# Designing a minibinder for a bacterial N-acetyltransferase domain

Target, a bacterial N-acetyltransferase domain-containing protein: MSPKTREAAEKGLPNALFTVTLYDKDRLIGMGRVIGDGGTVFQIVDIAVLKSYQGQGYGSLIMEHIMQYIKGVAVESTYVSLIADYPADKLYTKFGFIPTEPDSGGMYIKY

Starting binder: MEITEEEERFLKRKRAEMLRRRRGNVVPVEDDPDIEVFFFPADDDLDEEDRYYINLSLLYLFGSDVTLIA

The two are predicted to dock like this:
Amino acid sequence: MSPKTREAAEKGLPNALFTVTLYDKDRLIGMGRVIGDGGTVFQIVDIAVLKSYQGQGYGSLIMEHIMQYIKGVAVESTYVSLIADYPADKLYTKFGFIPTEPDSGGMYIKY
Amino acid sequence: MEITEEEERFLKRKRAEMLRRRRGNVVPVEDDPDIEVFFFPADDDLDEEDRYYINLSLLYLFGSDVTLIA
């Protein structure tokens, strides 16, 4: 996993449309964020679970709350996307996400 | 990217305050009573300290042993 720099985090994290965190008592163990313009496009980013807590359905739990938020704000023509880190693609297909291939593909630049 | 001891102390102190002020944003997990979901829509009345708390929490996780899955 490539950590975000503090500079990038300070600039970008305040701009999320929706942030979810997951706690085990006092311990922060997971997160997820939704970014976008609030209407036409949304992107789900930064879904993460502490390694010692994986395999227990917490990624699904985070997604359930994200999708509840999105369903409450989405309108006709709203487009919601994510880049699934394998092997987590099965997690997202159960929430209705489909690959964009062969019609399109993901592309990136990392600075 | 580690948070400082002062930042960690702030997170612990602020969490209790956030739970009191934002009870509608906390959802207990039905099958796991120690697990809570804490969510923050951008259109809530979040002040600067609330935003700092949220951002610092995420920064803490970015520095932790996590697996990013999206």

Nothing here is measured in a lab: every structure is predicted, and every effect is judged by computation.

## Round 1

Q: What does R15K, in the binder's first helix, do?

A: The modelled interaction gets weaker. Like arginine, lysine lies against target Y23 and D26, hydrogen-bonds to the backbone of K25 and forms a salt bridge with D26. With all of these preserved, the contacts do not explain the decline. The starting binder remains the working design.

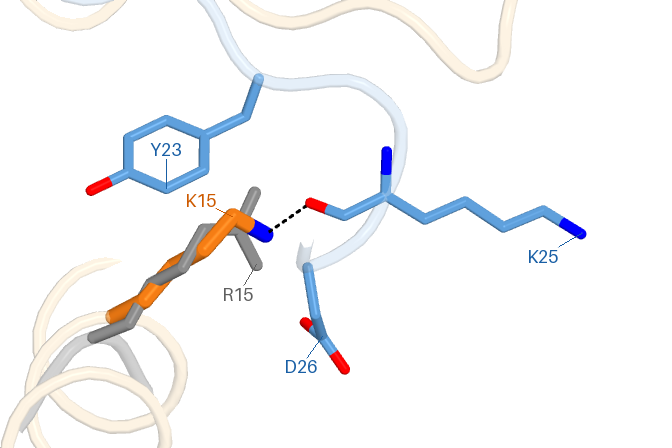
R15K beside target Y23, K25 and D26, with the old side chain gray, the new one orange and target residues blue. In every panel, a dashed line is a polar contact in that particular model; the discussion ignores those that don't recur across predictions.

## Round 2

Q: How does Y53L, in the binder's second helix, fare?

A: The calculation disfavors it. Binder Y53 hydrogen-bonds to target Y23, whereas leucine has no polar group on its side chain and makes no lasting contact with the target. Nearby, binder I54 and N55 lose touch with target T19 and P14. The tyrosine probably helps seat this end of the helix, and it stays.

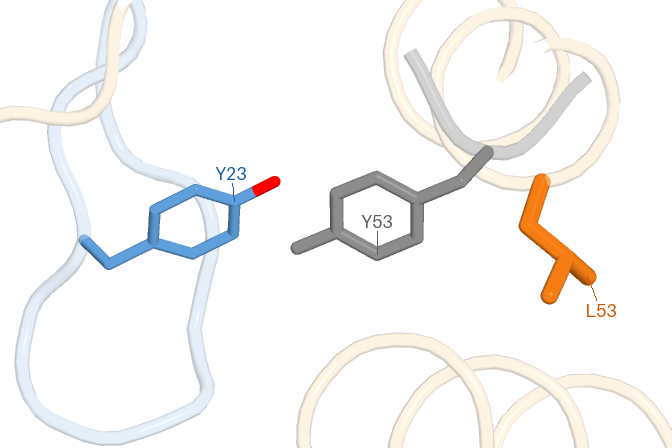
Binder edit Y53L with target Y23.

## Round 3

Q: What happens with E36S, in the binder's second strand?

A: The modelled interaction is essentially unchanged. Glutamate and serine both pair with target Y23 through a backbone hydrogen bond, which suggests that the long acidic side chain adds little to the interface. The working design keeps E36.

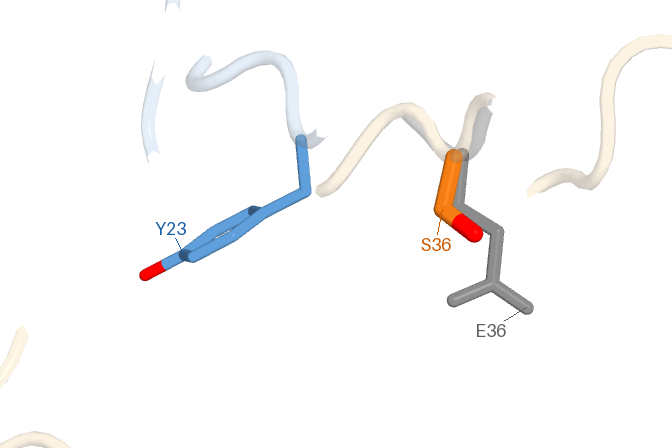
E36S alongside target Y23.

## Round 4

Q: What comes of V27F/I35R, in the binder's first and second strands?

A: Together they weaken the modelled interaction. F27 rests against target H65, which valine only grazes. I35 sits among target L22, D24 and Y58; arginine gives up L22, but reaches the target's Y53, forms a salt bridge with D24 and hydrogen-bonds to Y58.

The new polar bonds may not repay the lost hydrophobic contact, or the larger ring may fit poorly. Neither edit is tested alone, and neither is kept.

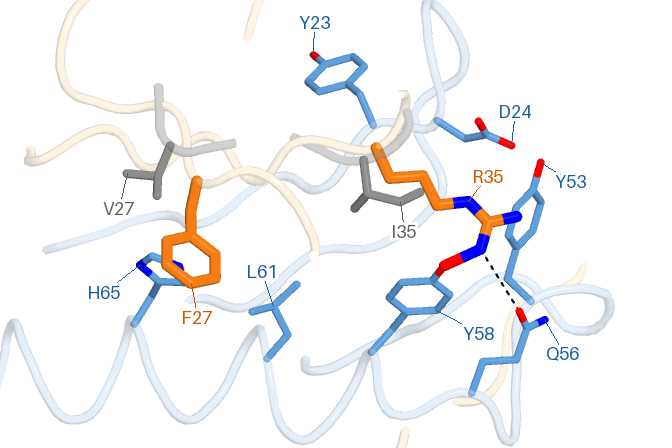
V27F/I35R among target residues including D24, Y53, Y58 and H65.

## Round 5

Q: How does the calculation treat F39P, in the binder's second strand?

A: It is disfavored. Proline still touches target F18, but trades an aromatic ring for a much smaller one. It also restricts the backbone and lacks an amide hydrogen, so it may strain a strand whose neighboring residues, F38 and F40, pair with target T21 and T19. F39 stays.

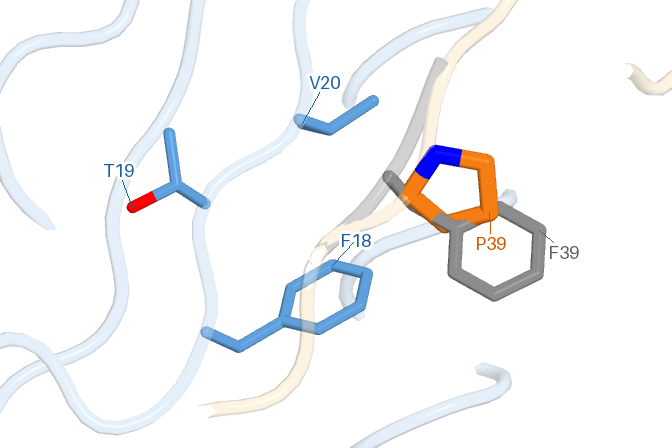
F39P next to target F18, T19 and V20.

## Round 6

Q: What is the effect of V37T, on the same binder strand?

A: The result is a weaker modelled interaction. Valine nestles against target L61 and H65. Threonine has nearly the same shape, with a hydroxyl in place of a methyl, and it gains a hydrogen bond to H65 while losing L61. This spot seems to value nonpolar contact above an extra polar bond, and the working design retains valine.

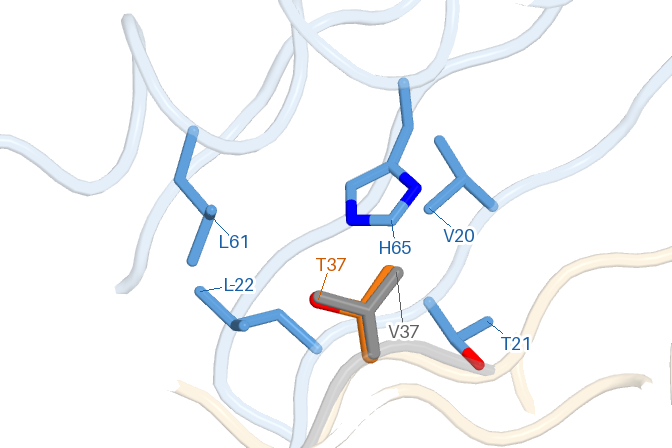
V37T with nearby target residues, including L22, L61 and H65.

## Round 7

Q: What does D34G do in the loop leading into that strand?

A: The modelled interaction gets stronger. Binder D34 places its negative charge close to target D24, which is also negative. Glycine removes that charge and preserves the backbone hydrogen bond with target K25, although it no longer leans on that residue. Binder D32 also settles against target Y58.

Relief of repulsion is the likely reason, and glycine's flexibility may help the loop too. D34G enters the working design.

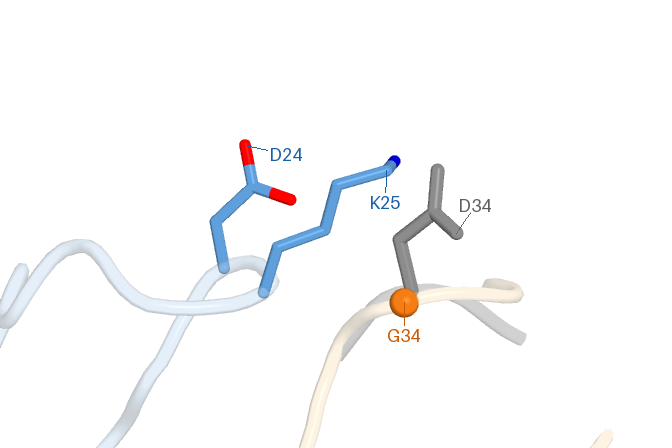
D34G near target D24 and K25.

## Round 8

Q: How does T4W/E7D, in the binder's opening loop and first helix, turn out?

A: The calculation strongly disfavors the pair. Binder E7 forms a salt bridge with target R6, but aspartate, one carbon shorter, only brushes it. T4 has no stable contact, and tryptophan there hardly reaches R6 either. The backbone hydrogen bond from binder E2 to R6 also disappears.

A looser hold on R6 is a plausible cause, though the two edits cannot be separated. Both are dropped.

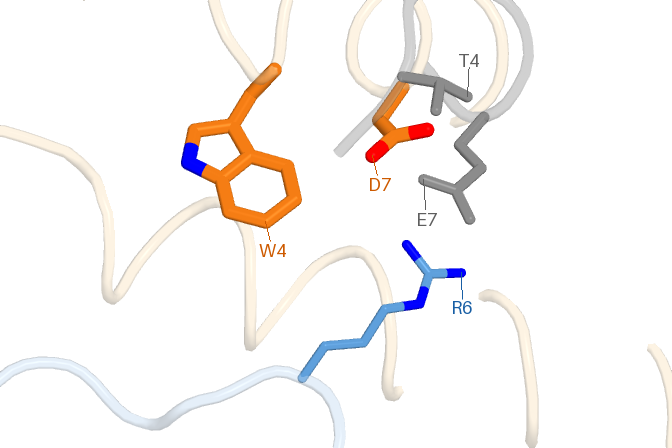
T4W/E7D around target R6.

## Round 9

Q: What follows from L59M, in the binder's second helix?

A: The modelled interaction becomes much stronger. Leucine touches only target R6, while methionine lies along R6, A9, E10 and L13, covering successive turns of a target helix. Its longer, unbranched side chain can probably follow a surface that leucine cannot reach. L59M joins D34G in the working design.

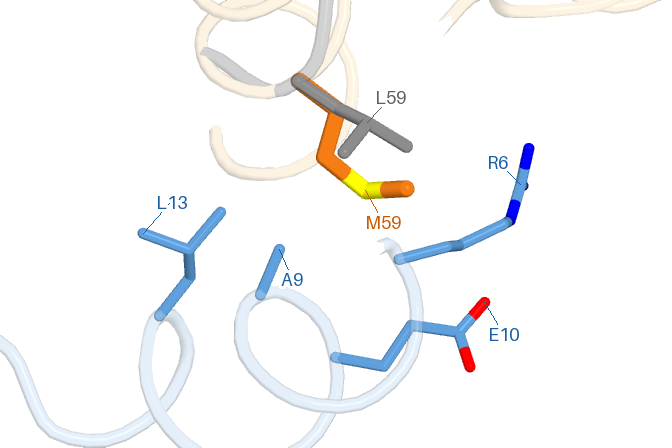
L59M with target R6, A9, E10 and L13.

## Round 10

Q: What about D65W, in the loop before the binder's last strand?

A: The modelled interaction weakens sharply. In the working design, D65 holds target K51 through a backbone hydrogen bond, close packing and a salt bridge. Tryptophan loses all of these and touches target P3 instead. The loss of even the backbone bond suggests that the loop shifts, in addition to giving up its charge partner. D65 stays.

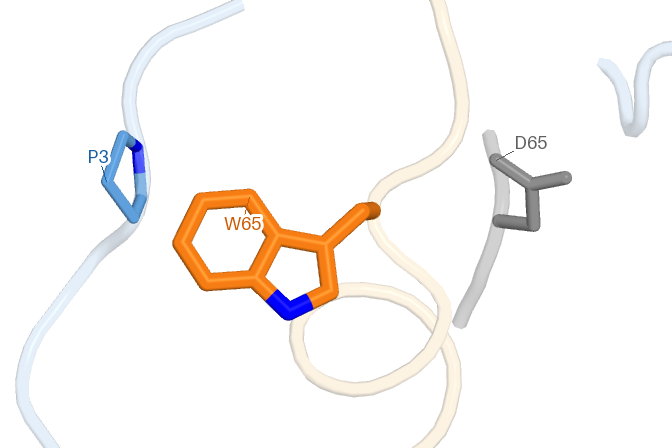
D65W near target P3, with the old binder laid onto the new pose.

## Round 11

Q: How does E36F/L68H, in the binder's second and third strands, fare?

A: This combination is heavily disfavored by the calculation. F36 keeps the backbone bond to target Y23 and gains nothing from its ring. Binder L68 lies against target D46 and D85, whereas histidine contacts target M1 and A48.

Serine is tolerated at position 36 in round 3, but a bulky hydrophobic group might not be. The contacts do not establish which edit is responsible, and the working design takes neither.

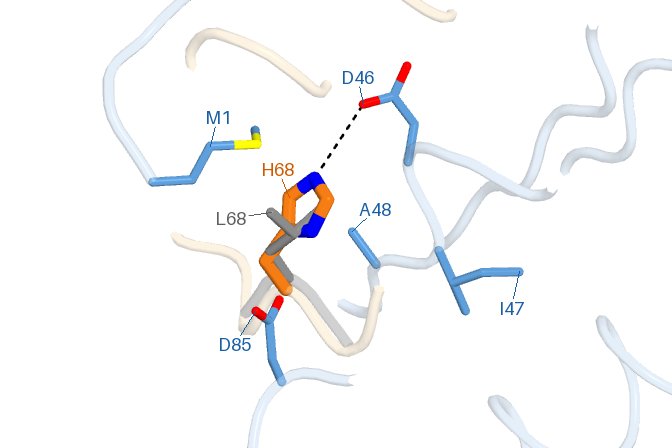
The L68H edit with target M1, D46, I47, A48 and D85.

## Round 12

Q: What does Y60M, in the binder's second helix, do?

A: It makes the modelled interaction far weaker. Both tyrosine and methionine rest on target L28, so the contacts offer no clear explanation. The broad, rigid ring may cover L28 better or support the binder's own fold. Y60 is retained.

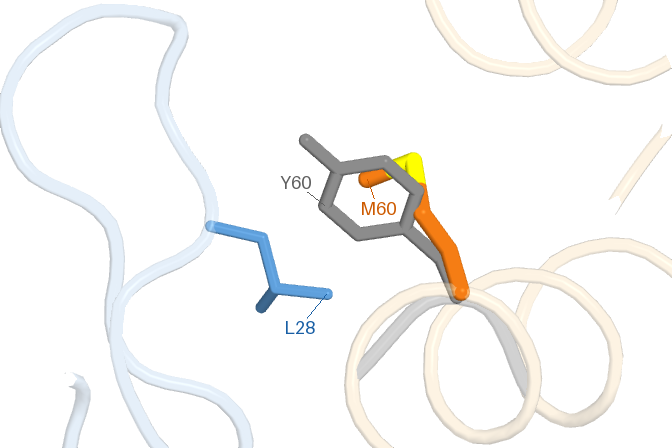
Y60M against target L28.

## Round 13

Q: What does R15K do in the working design that carries D34G/L59M?

A: The calculation sees little difference. Both side chains touch target Y23 and hydrogen-bond to the backbone of K25; lysine exchanges arginine's packing on D26 for a salt bridge with it. Given the decline in round 1, the effect seems to depend on the rest of the binder. Lysine brings no advantage in either setting, so R15 stays.

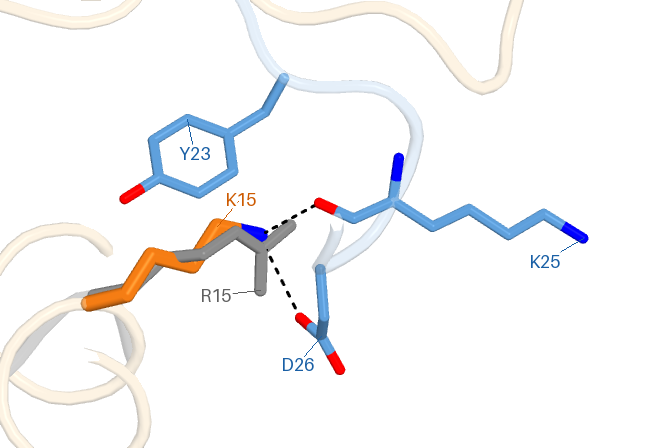
R15K with target Y23, K25 and D26.

## Round 14

Q: What comes of T67E, in the binder's last strand?

A: The modelled interaction holds about level. Glutamate, like threonine, makes a backbone hydrogen bond with target V49 and touches Q54. Its charge finds no salt bridge, despite target K51 nearby. The backbone probably does most of the work here, and the working design keeps T67.

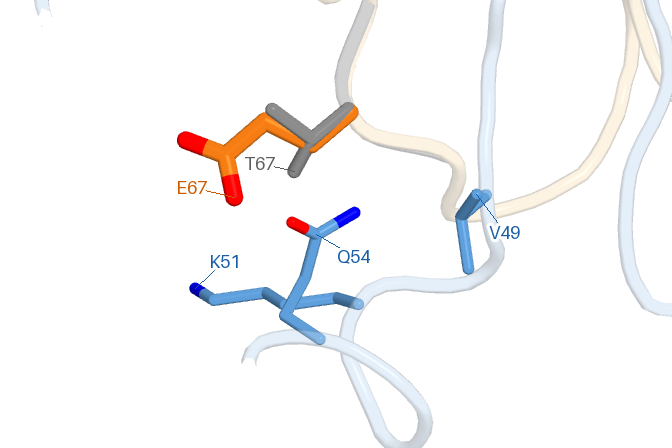
T67E beside target V49, K51 and Q54.

## Round 15

Q: How does E2K/L68H, with an edit near each end of the binder, turn out?

A: The pair is favored by the calculation. Glutamate and lysine at position 2 both make only glancing contact with target R6. As in round 11, histidine at 68 trades target D46 and D85 for target M1 and A48.

Taking a hydrophobic leucine away from two acidic residues could help, but the contacts do not show which edit produces the gain. H68 is evidently acceptable in this company, which casts more suspicion on E36F in round 11 without proving the case. Both edits enter the working design.

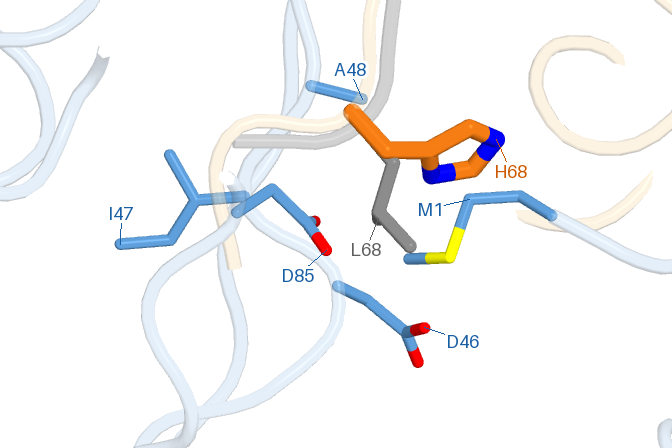
L68H among target M1, D46, I47, A48 and D85.

## Round 16

Q: What is the effect of L58M, in the binder's second helix?

A: It leaves the modelled interaction much as it is. Either side chain sits among target L13, T19, M31 and R33. Unlike at position 59, methionine finds no new partners, perhaps because leucine already fills the space. L58 stays.

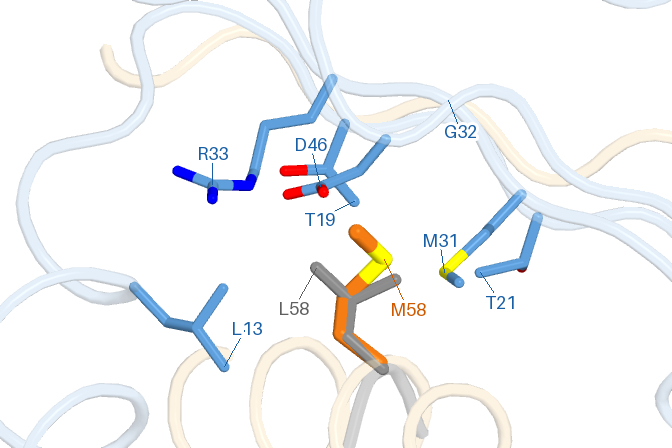
L58M with surrounding target residues, including L13, T19, M31 and R33.

## Round 17

Q: What happens with F39Y/D65F, in the binder's second strand and last loop?

A: The modelled interaction gets much weaker. Y39 preserves the contact with target F18. F65 lies against target A48 and V49 but abandons K51, including the salt bridge, and neighboring binder V66 and T67 lose their packing on target V49 and Q54.

The resemblance to D65W points toward position 65, although F39Y is not tested alone and may contribute. Neither edit is kept.

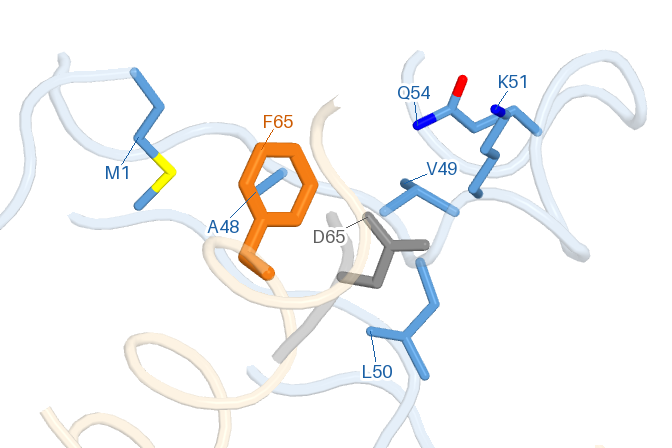
D65F with nearby target residues, including A48, V49 and K51.

## The resulting design

The best design overall carries E2K/D34G/L59M/L68H. Its modelled interaction is much stronger than that of the starting binder, and its interface is predicted with confidence.

Final binder: MKITEEEERFLKRKRAEMLRRRRGNVVPVEDDPGIEVFFFPADDDLDEEDRYYINLSLMYLFGSDVTHIA

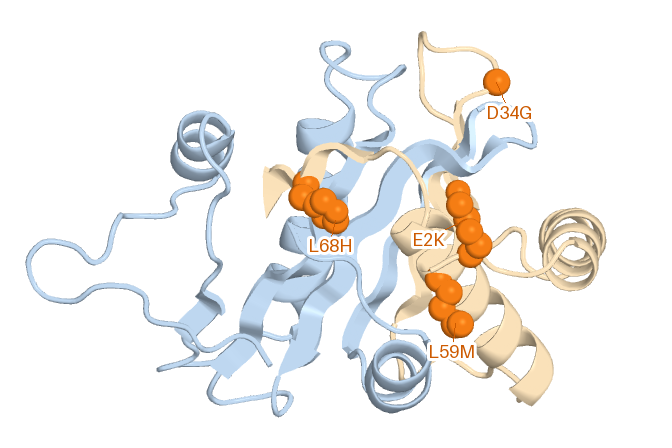
The whole final complex, with the target pale blue, the binder pale orange and side chains that differ from the start as orange spheres.

## What the predictions favor

The predictions favor two binder strands paired with the target through backbone hydrogen bonds. Binder residues 34 to 42 run along target K25 to L17, while residues 65 to 70 follow target K51 to D46 and reach D85. The first stretch does best with nonpolar I35 and V37, aromatic F39 against target F18, and glycine at 34 beside target D24. Serine at 36 and glutamate at 67 are tolerated.

The binder's second helix supplies much of the hydrophobic contact. The calculation prefers methionine at 59, along target R6 to L13, and accepts leucine or methionine at 58. It favors tyrosine at 53, bonded to target Y23, and at 60, against target L28. Binder L61 and F62 also cover target M31, though neither is varied.

Charged residues in the best design face suitable partners: binder D65 meets target K51, E7 meets R6, and R15 lies by D26. K2 and H68 are supported only as a pair.

The predictions argue against an acidic side chain at 34, threonine at 37, proline at 39, leucine at 53, methionine at 60 and a large aromatic residue at 65. V27F/I35R, T4W/E7D and E36F/L68H are disfavored as combinations.